The site on this target, a DUF3368 domain-containing protein from candidate division MSBL1, poses a problem of mixed chemistry. Small hydrophobic side chains lie among lysines, arginines and an asparagine, so a binder has to cover nonpolar surface while accommodating charged and polar groups.

Target sequence: MKDSRTFIDASTIIALASIGELNFLKKIFEEINITPHVRSEILVENYPETNRISEAIGEWMKVIEINENNLKKYEKHGLGKGESSIIDIARKDDRLVLDDPVARNVAKVNGLNFTGLIGLIVEASHAGLISSERGKKILDKLSSSDFRMTSELYNWAIKRL

The starting design is an 80-residue minibinder: MTIEELLEEYRESIDSTEEGIDAAADAVAAKLGDQSEKLKEKLKRYFSFQVEEEPYGYTAEENEKNLKWFVSYLEDILKE

A model of the two together, with the target as the first chain:
Amino acid sequence: MKDSRTFIDASTIIALASIGELNFLKKIFEEINITPHVRSEILVENYPETNRISEAIGEWMKVIEINENNLKKYEKHGLGKGESSIIDIARKDDRLVLDDPVARNVAKVNGLNFTGLIGLIVEASHAGLISSERGKKILDKLSSSDFRMTSELYNWAIKRL
Amino acid sequence: MTIEELLEEYRESIDSTEEGIDAAADAVAAKLGDQSEKLKEKLKRYFSFQVEEEPYGYTAEENEKNLKWFVSYLEDILKE
């Protein structure tokens, strides 16, 4: 049995909850992992699915403890605490979902496995976990939200659904 | 030439093939005076990131933050 974990950053959870699509994560992962800092970030504001986030933390979102002393080295380069905590505790066989450009670069240089929310949607479509039509609906909602998605990234994803 | 200037010189002319990325990493490592596999591997990953992330359309500010982080990271490695 593979002992790999999936860690998801606050921005991914917030983006999906803000468009009413939090269940997408449960559908493609049976269990995800977050850090205490990510938990704090996703519980701060009211989202359309705020209550579902609270329920998920007790069910399919597990909180993994961290060492606060390790975070300063990441924060001096502008990473948030959520991103820093994920990268600090990550193992080579973990899977990270990160959308911040600096966080993705740090993960890449350290040889960690990562994707972003857009890549995850494309992958879910290829795996048959969602239809291409469903993937397009999620992408369209994201493009109308605060989630950072350039025209280039949207077109890249649409062509691969 | 600073580490920052060196990285930007090779990033601007990088061949997107695996061979081109390897060549850029090897050349930068040689100019930094460190032939370690650790340094070369980090350089390869940094240059691969530049190629792979093109669809994201990062702003100049985002690219500068990425560069500054990696320069600081390399400085730490070179002190070892």

The binder's third and fourth helices, and the loop between them, meet the target mainly along its helical stretch from P101 to V109. All structures and outcomes here are predictions from a structural model: plausible, but unverified by experiment.

## Arginine at position 70

Mutating F to R at position 70 greatly diminishes predicted binding. The binder's F70, in helix 4, rests against target V109, whereas the arginine variant cannot be placed reliably on the target. A charged side chain is probably a poor substitute for a nonpolar ring beside this valine.

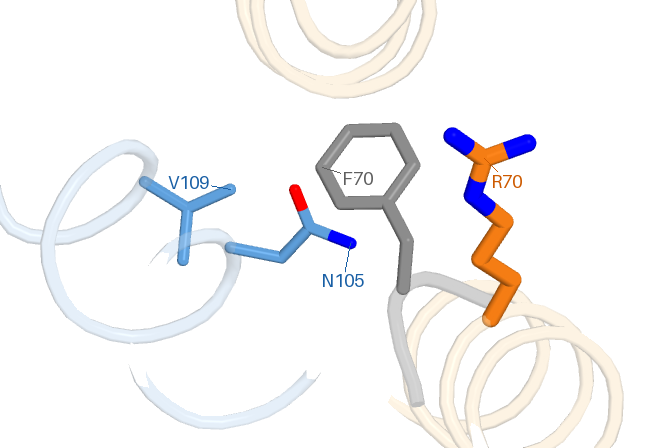
F to R at position 70 near target N105 and V109, with the old side chain gray, the new one orange and target residues blue. Dashes in these pictures mark polar contacts in a single prediction; some don't hold up in repeat predictions, and the text doesn't count them.

## Isoleucine at position 66

The variant with N to I at position 66 is a stronger predicted binder than the starting design. In helix 4, the asparagine touches target V102 and N105 and hydrogen-bonds to N105. Isoleucine gives up that bonding but keeps both neighbors and adds target P101, suggesting that nonpolar coverage is worth more here.

Elsewhere, binder W69 gains a hydrogen bond to the backbone of target Y74 and leaves N105 and V109, while binder P55 loses target W156. The mutation is carried forward.

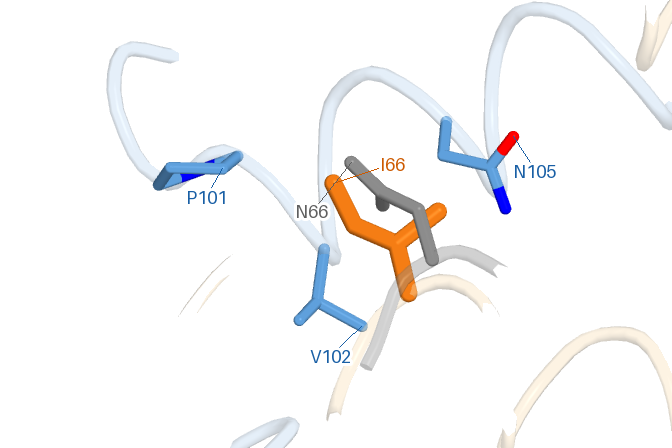
N to I at position 66, with target P101, V102 and N105.

## Phenylalanine at position 58

The effect of Y to F at position 58 is reduced predicted engagement relative to the best design so far. Either ring at this loop position lies against target P101, so the contacts do not explain the loss. The missing hydroxyl may have a polar role.

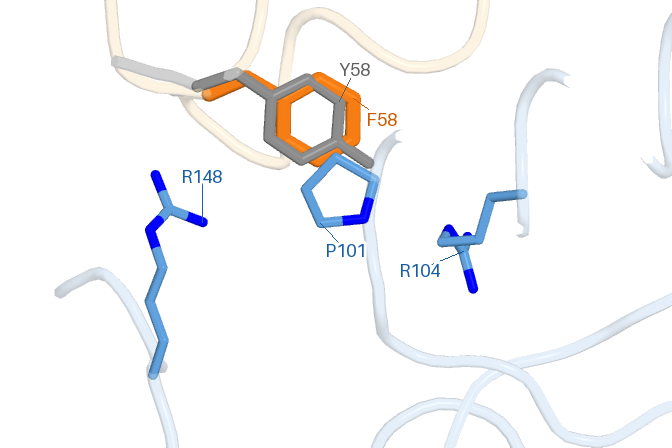
Y to F at position 58, with target P101, R104 and R148.

## Serine at position 62

For E to S at position 62, predicted binding is essentially unchanged. Serine preserves this helix 4 residue's contact with target P101, and binder K65 picks up target V102. The glutamate's length and charge appear dispensable, but with no gain, E62 stays.

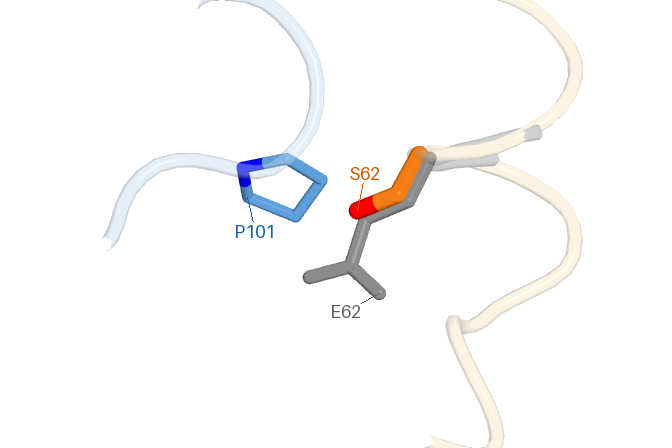
E to S at position 62, with target P101.

## Valine at position 66

Changing I to V at position 66 seems not to matter for predicted binding. Valine is a carbon smaller yet still reaches target P101, V102 and N105, so either branched hydrophobic residue appears to fit. Isoleucine is retained.

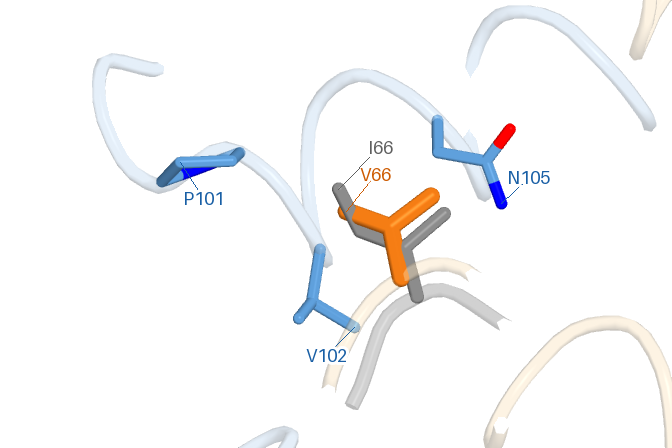
I to V at position 66, with target P101, V102 and N105.

## Tryptophan at position 46

With Y to W at position 46, the binder is predicted to perform like the best design so far. The tyrosine, in helix 3, only grazes target N105 and V109. Tryptophan hydrogen-bonds to N105 and settles against V109, and binder P55 regains target W156. These added contacts bring no net benefit, and Y46 stays.

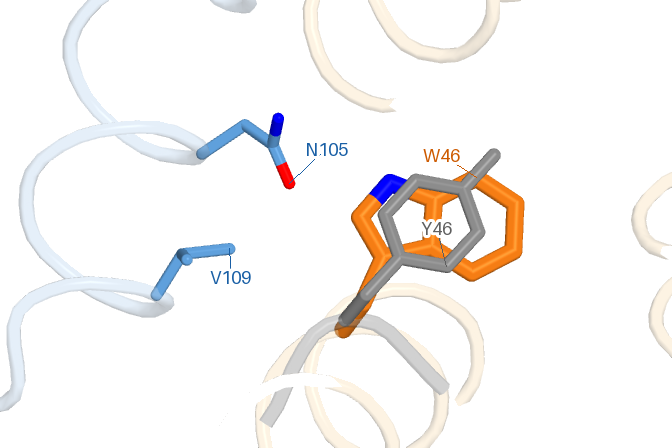
Y to W at position 46, with target N105 and V109.

## Alanine at position 43

Mutating L to A at position 43 preserves predicted binding. Neither side chain at this helix 3 position makes lasting contact with the target, which probably explains the indifference. Leucine is kept.

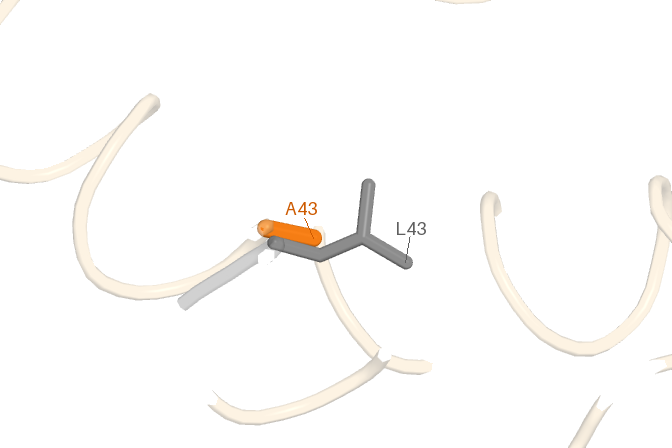
L to A at position 43, with no target residue near enough to draw.

## Arginine at position 53

The variant with E to R at position 53 is a weaker predicted binder than the best design so far. The glutamate, in helix 3, forms a salt bridge with target R104, while arginine finds no steady partner. Binder P55 gains target L153 and W156, but this apparently cannot offset replacing an attractive charge with a repulsive one.

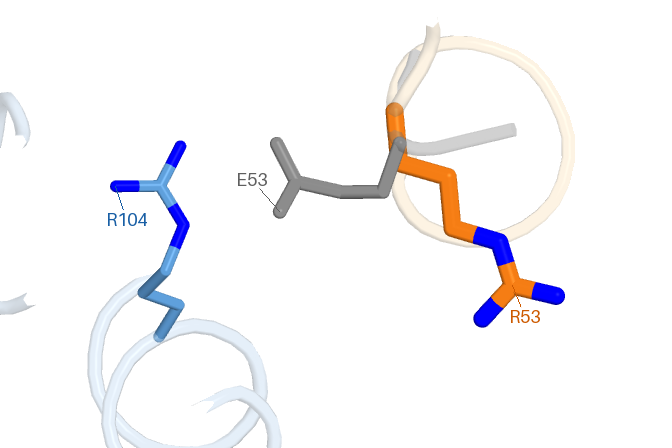
E to R at position 53, with target R104.

## Aspartate at position 53

E to D at position 53 leaves predicted engagement comparable to the best design so far. The shorter acid still pairs with target R104, and the backbone of binder P55 gains a hydrogen bond to target T150. Taken with the arginine result, this suggests that charge matters more than reach. E53 remains.

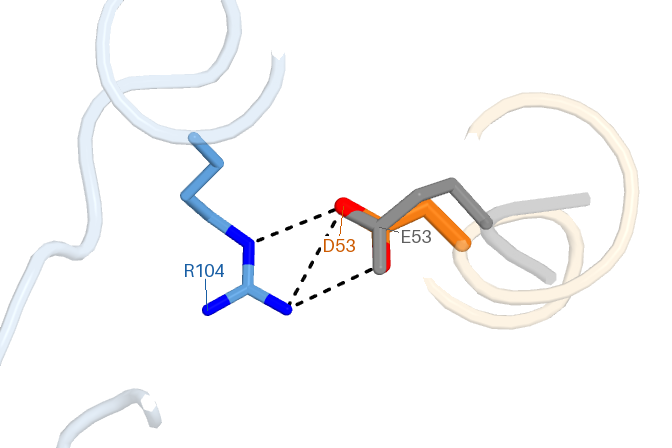
E to D at position 53, with target R104.

## Asparagine at position 49

For N in place of F at position 49, predicted binding is weakened. The phenylalanine, in helix 3, lies against target R104, N105 and K108, whose side-chain carbons can support a ring. Asparagine holds none of them.

Target R104 also loses binder E53 and Y56, and binder W69 loses its bond to target Y74. New polar contacts, including binder E52 with target R104, do not make up the difference. The ring seems to steady the surrounding interface.

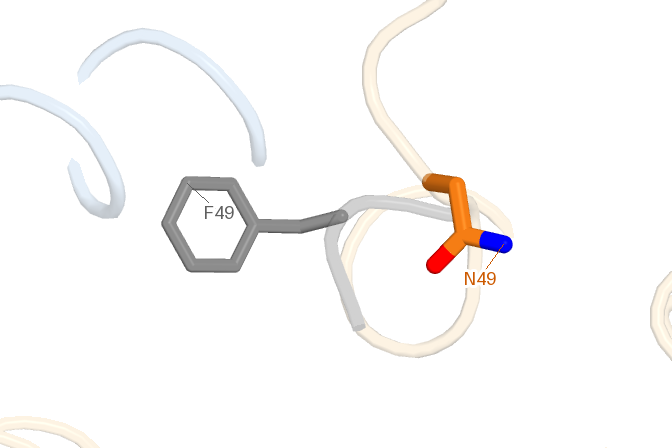
F to N at position 49, with the old binder laid onto the new pose and no target residue near enough to draw.

## Tyrosine at position 69

Changing W to Y at position 69 appears to make little difference to predicted binding. In helix 4, tryptophan bonds to the backbone of target Y74 and touches K76, V102 and V106. Tyrosine keeps the valines and exchanges the rest for target H77. Among other shifts, binder D76 bonds to H77 and binder Y58 meets target R148. Covering the valines may be the shared function, and W69 is retained.

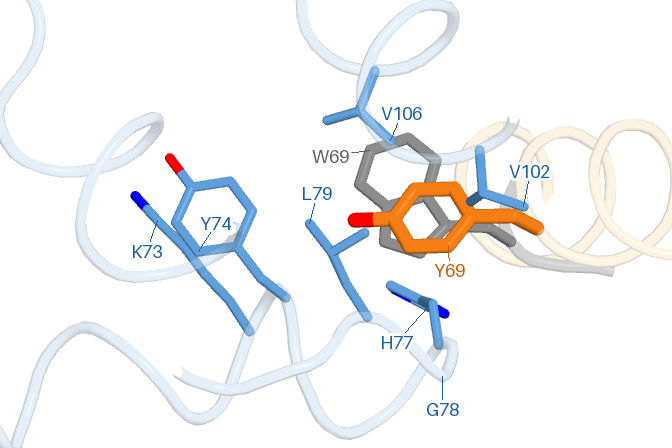
W to Y at position 69, with surrounding target residues including Y74, H77, V102 and V106.

## Histidine at position 70

With F to H at position 70, the binder is predicted to fall far short of the best design so far. The phenylalanine's contact with target V109 gives way to a complex too uncertain to interpret. Histidine keeps a ring but, like arginine, is polar, which points to a need for hydrophobicity.

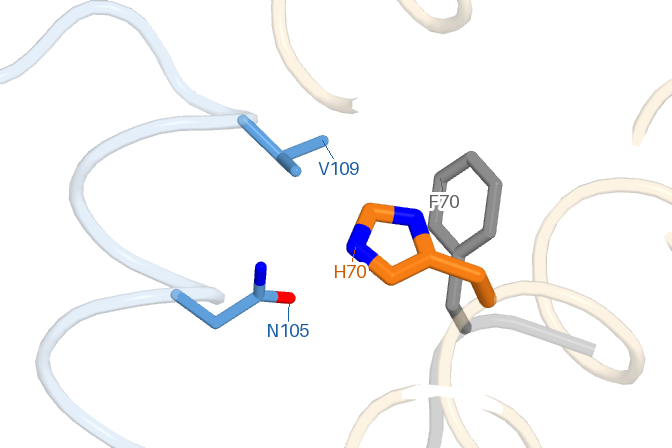
F to H at position 70, with target N105 and V109.

## Glutamate at position 49

Mutating F to E at position 49 sharply diminishes predicted binding. Glutamate forms a salt bridge with target R104 and still touches K108, but loses N105. Binder E53 switches from target R104 to R160, and the hydrogen bonds of binder Y56 and W69 disappear. Even with new contacts from binder Q50 and E54, a complementary charge apparently cannot replace the ring's broad surface.

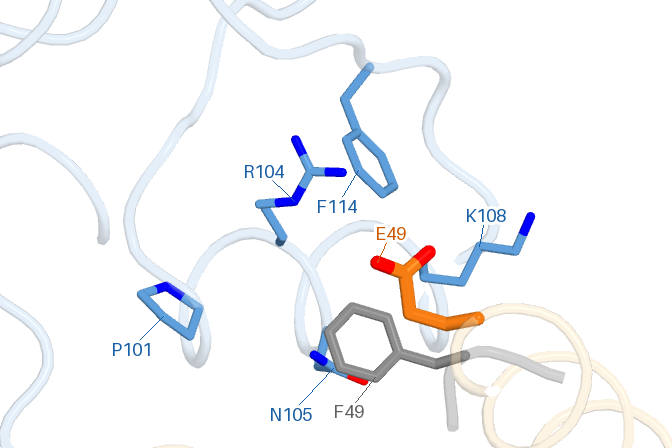
F to E at position 49, with target residues including R104, N105 and K108.

## Tyrosine at position 49

The variant with F to Y at position 49 is a weaker predicted binder than the best design so far. Tyrosine keeps target N105 and K108 but loses R104. Binder E54 and P55 gain contacts around target W156, while binder E53's salt bridge and W69's hydrogen bond are again lost. Even an added hydroxyl seems to disturb the fit, consistent with a preference for a wholly nonpolar ring.

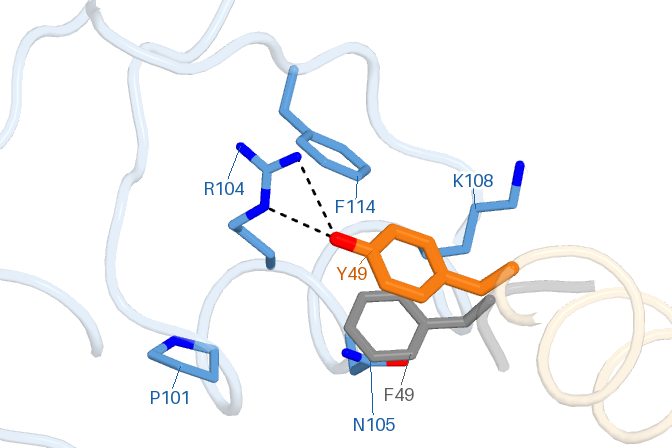
F to Y at position 49, with target residues including R104, N105 and K108.

## Tyrosine at position 66

I to Y at position 66 greatly reduces predicted engagement. Isoleucine fits against target P101, V102 and N105, but tyrosine yields no dependable binding arrangement. Since isoleucine and valine both fit, the large ring probably exceeds the available space.

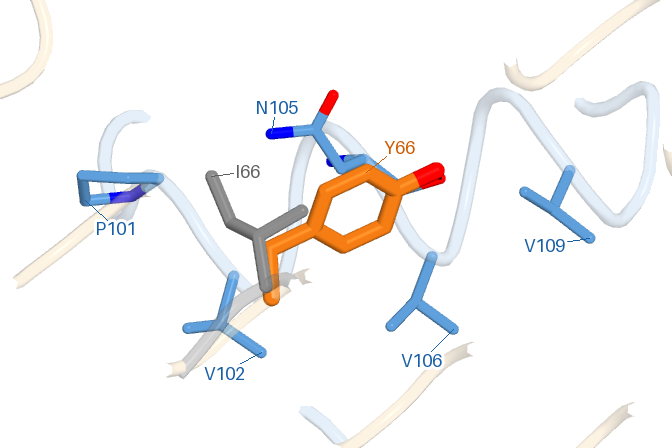
I to Y at position 66, with target residues including P101, V102 and N105.

## Isoleucine at position 55

For P to I at position 55, predicted binding is improved over the best design so far. The proline, in helix 3, only brushes target T150 and E152. Isoleucine makes a backbone hydrogen bond to T150 and nestles against E152, L153 and W156. Its branched side chain probably covers this partly hydrophobic patch more fully, and the mutation is kept.

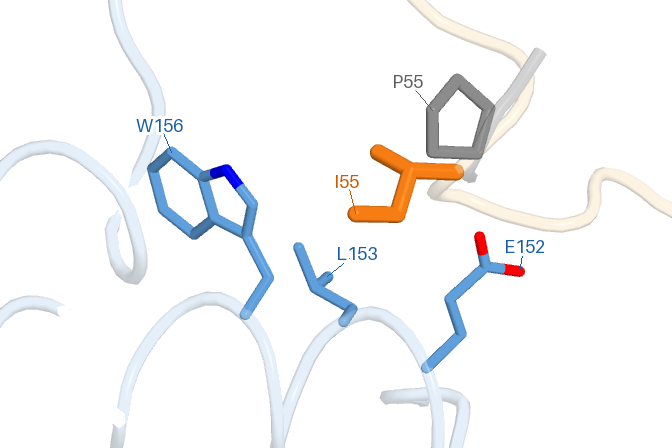
P to I at position 55, with target E152, L153 and W156.

## What the target wants

The best design overall carries N to I at position 66 and P to I at position 55. It is predicted to bind far better than the start, with a confidently modelled interface.

Final sequence: MTIEELLEEYRESIDSTEEGIDAAADAVAAKLGDQSEKLKEKLKRYFSFQVEEEIYGYTAEENEKILKWFVSYLEDILKE

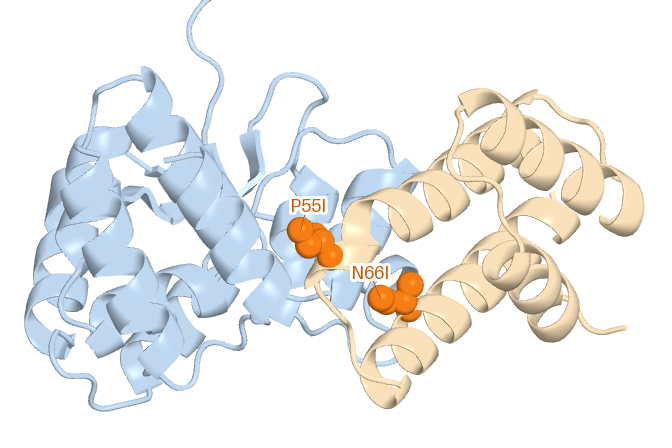
The final complex, with the target pale blue, the binder pale orange and side chains that differ from the start as orange spheres.

The predictions favor well-fitted nonpolar side chains: phenylalanine at binder position 49 against target R104, N105 and K108, and another at 70 against V109. Binder position 66 suits isoleucine or valine beside target P101 and V102, and 55 suits isoleucine beside L153 and W156. Position 69 accepts tryptophan or tyrosine over target V102 and V106.

Around target R104, they favor either acid at binder position 53 and tyrosine at 58, which hydrogen-bonds to that arginine in the final model. Binder positions 43, 46 and 62 tolerate the substitutions tried. The changes to avoid, on these predictions, are added polarity at 49 or 70, a bulky ring at 66, a positive charge at 53 and removal of the hydroxyl at 58.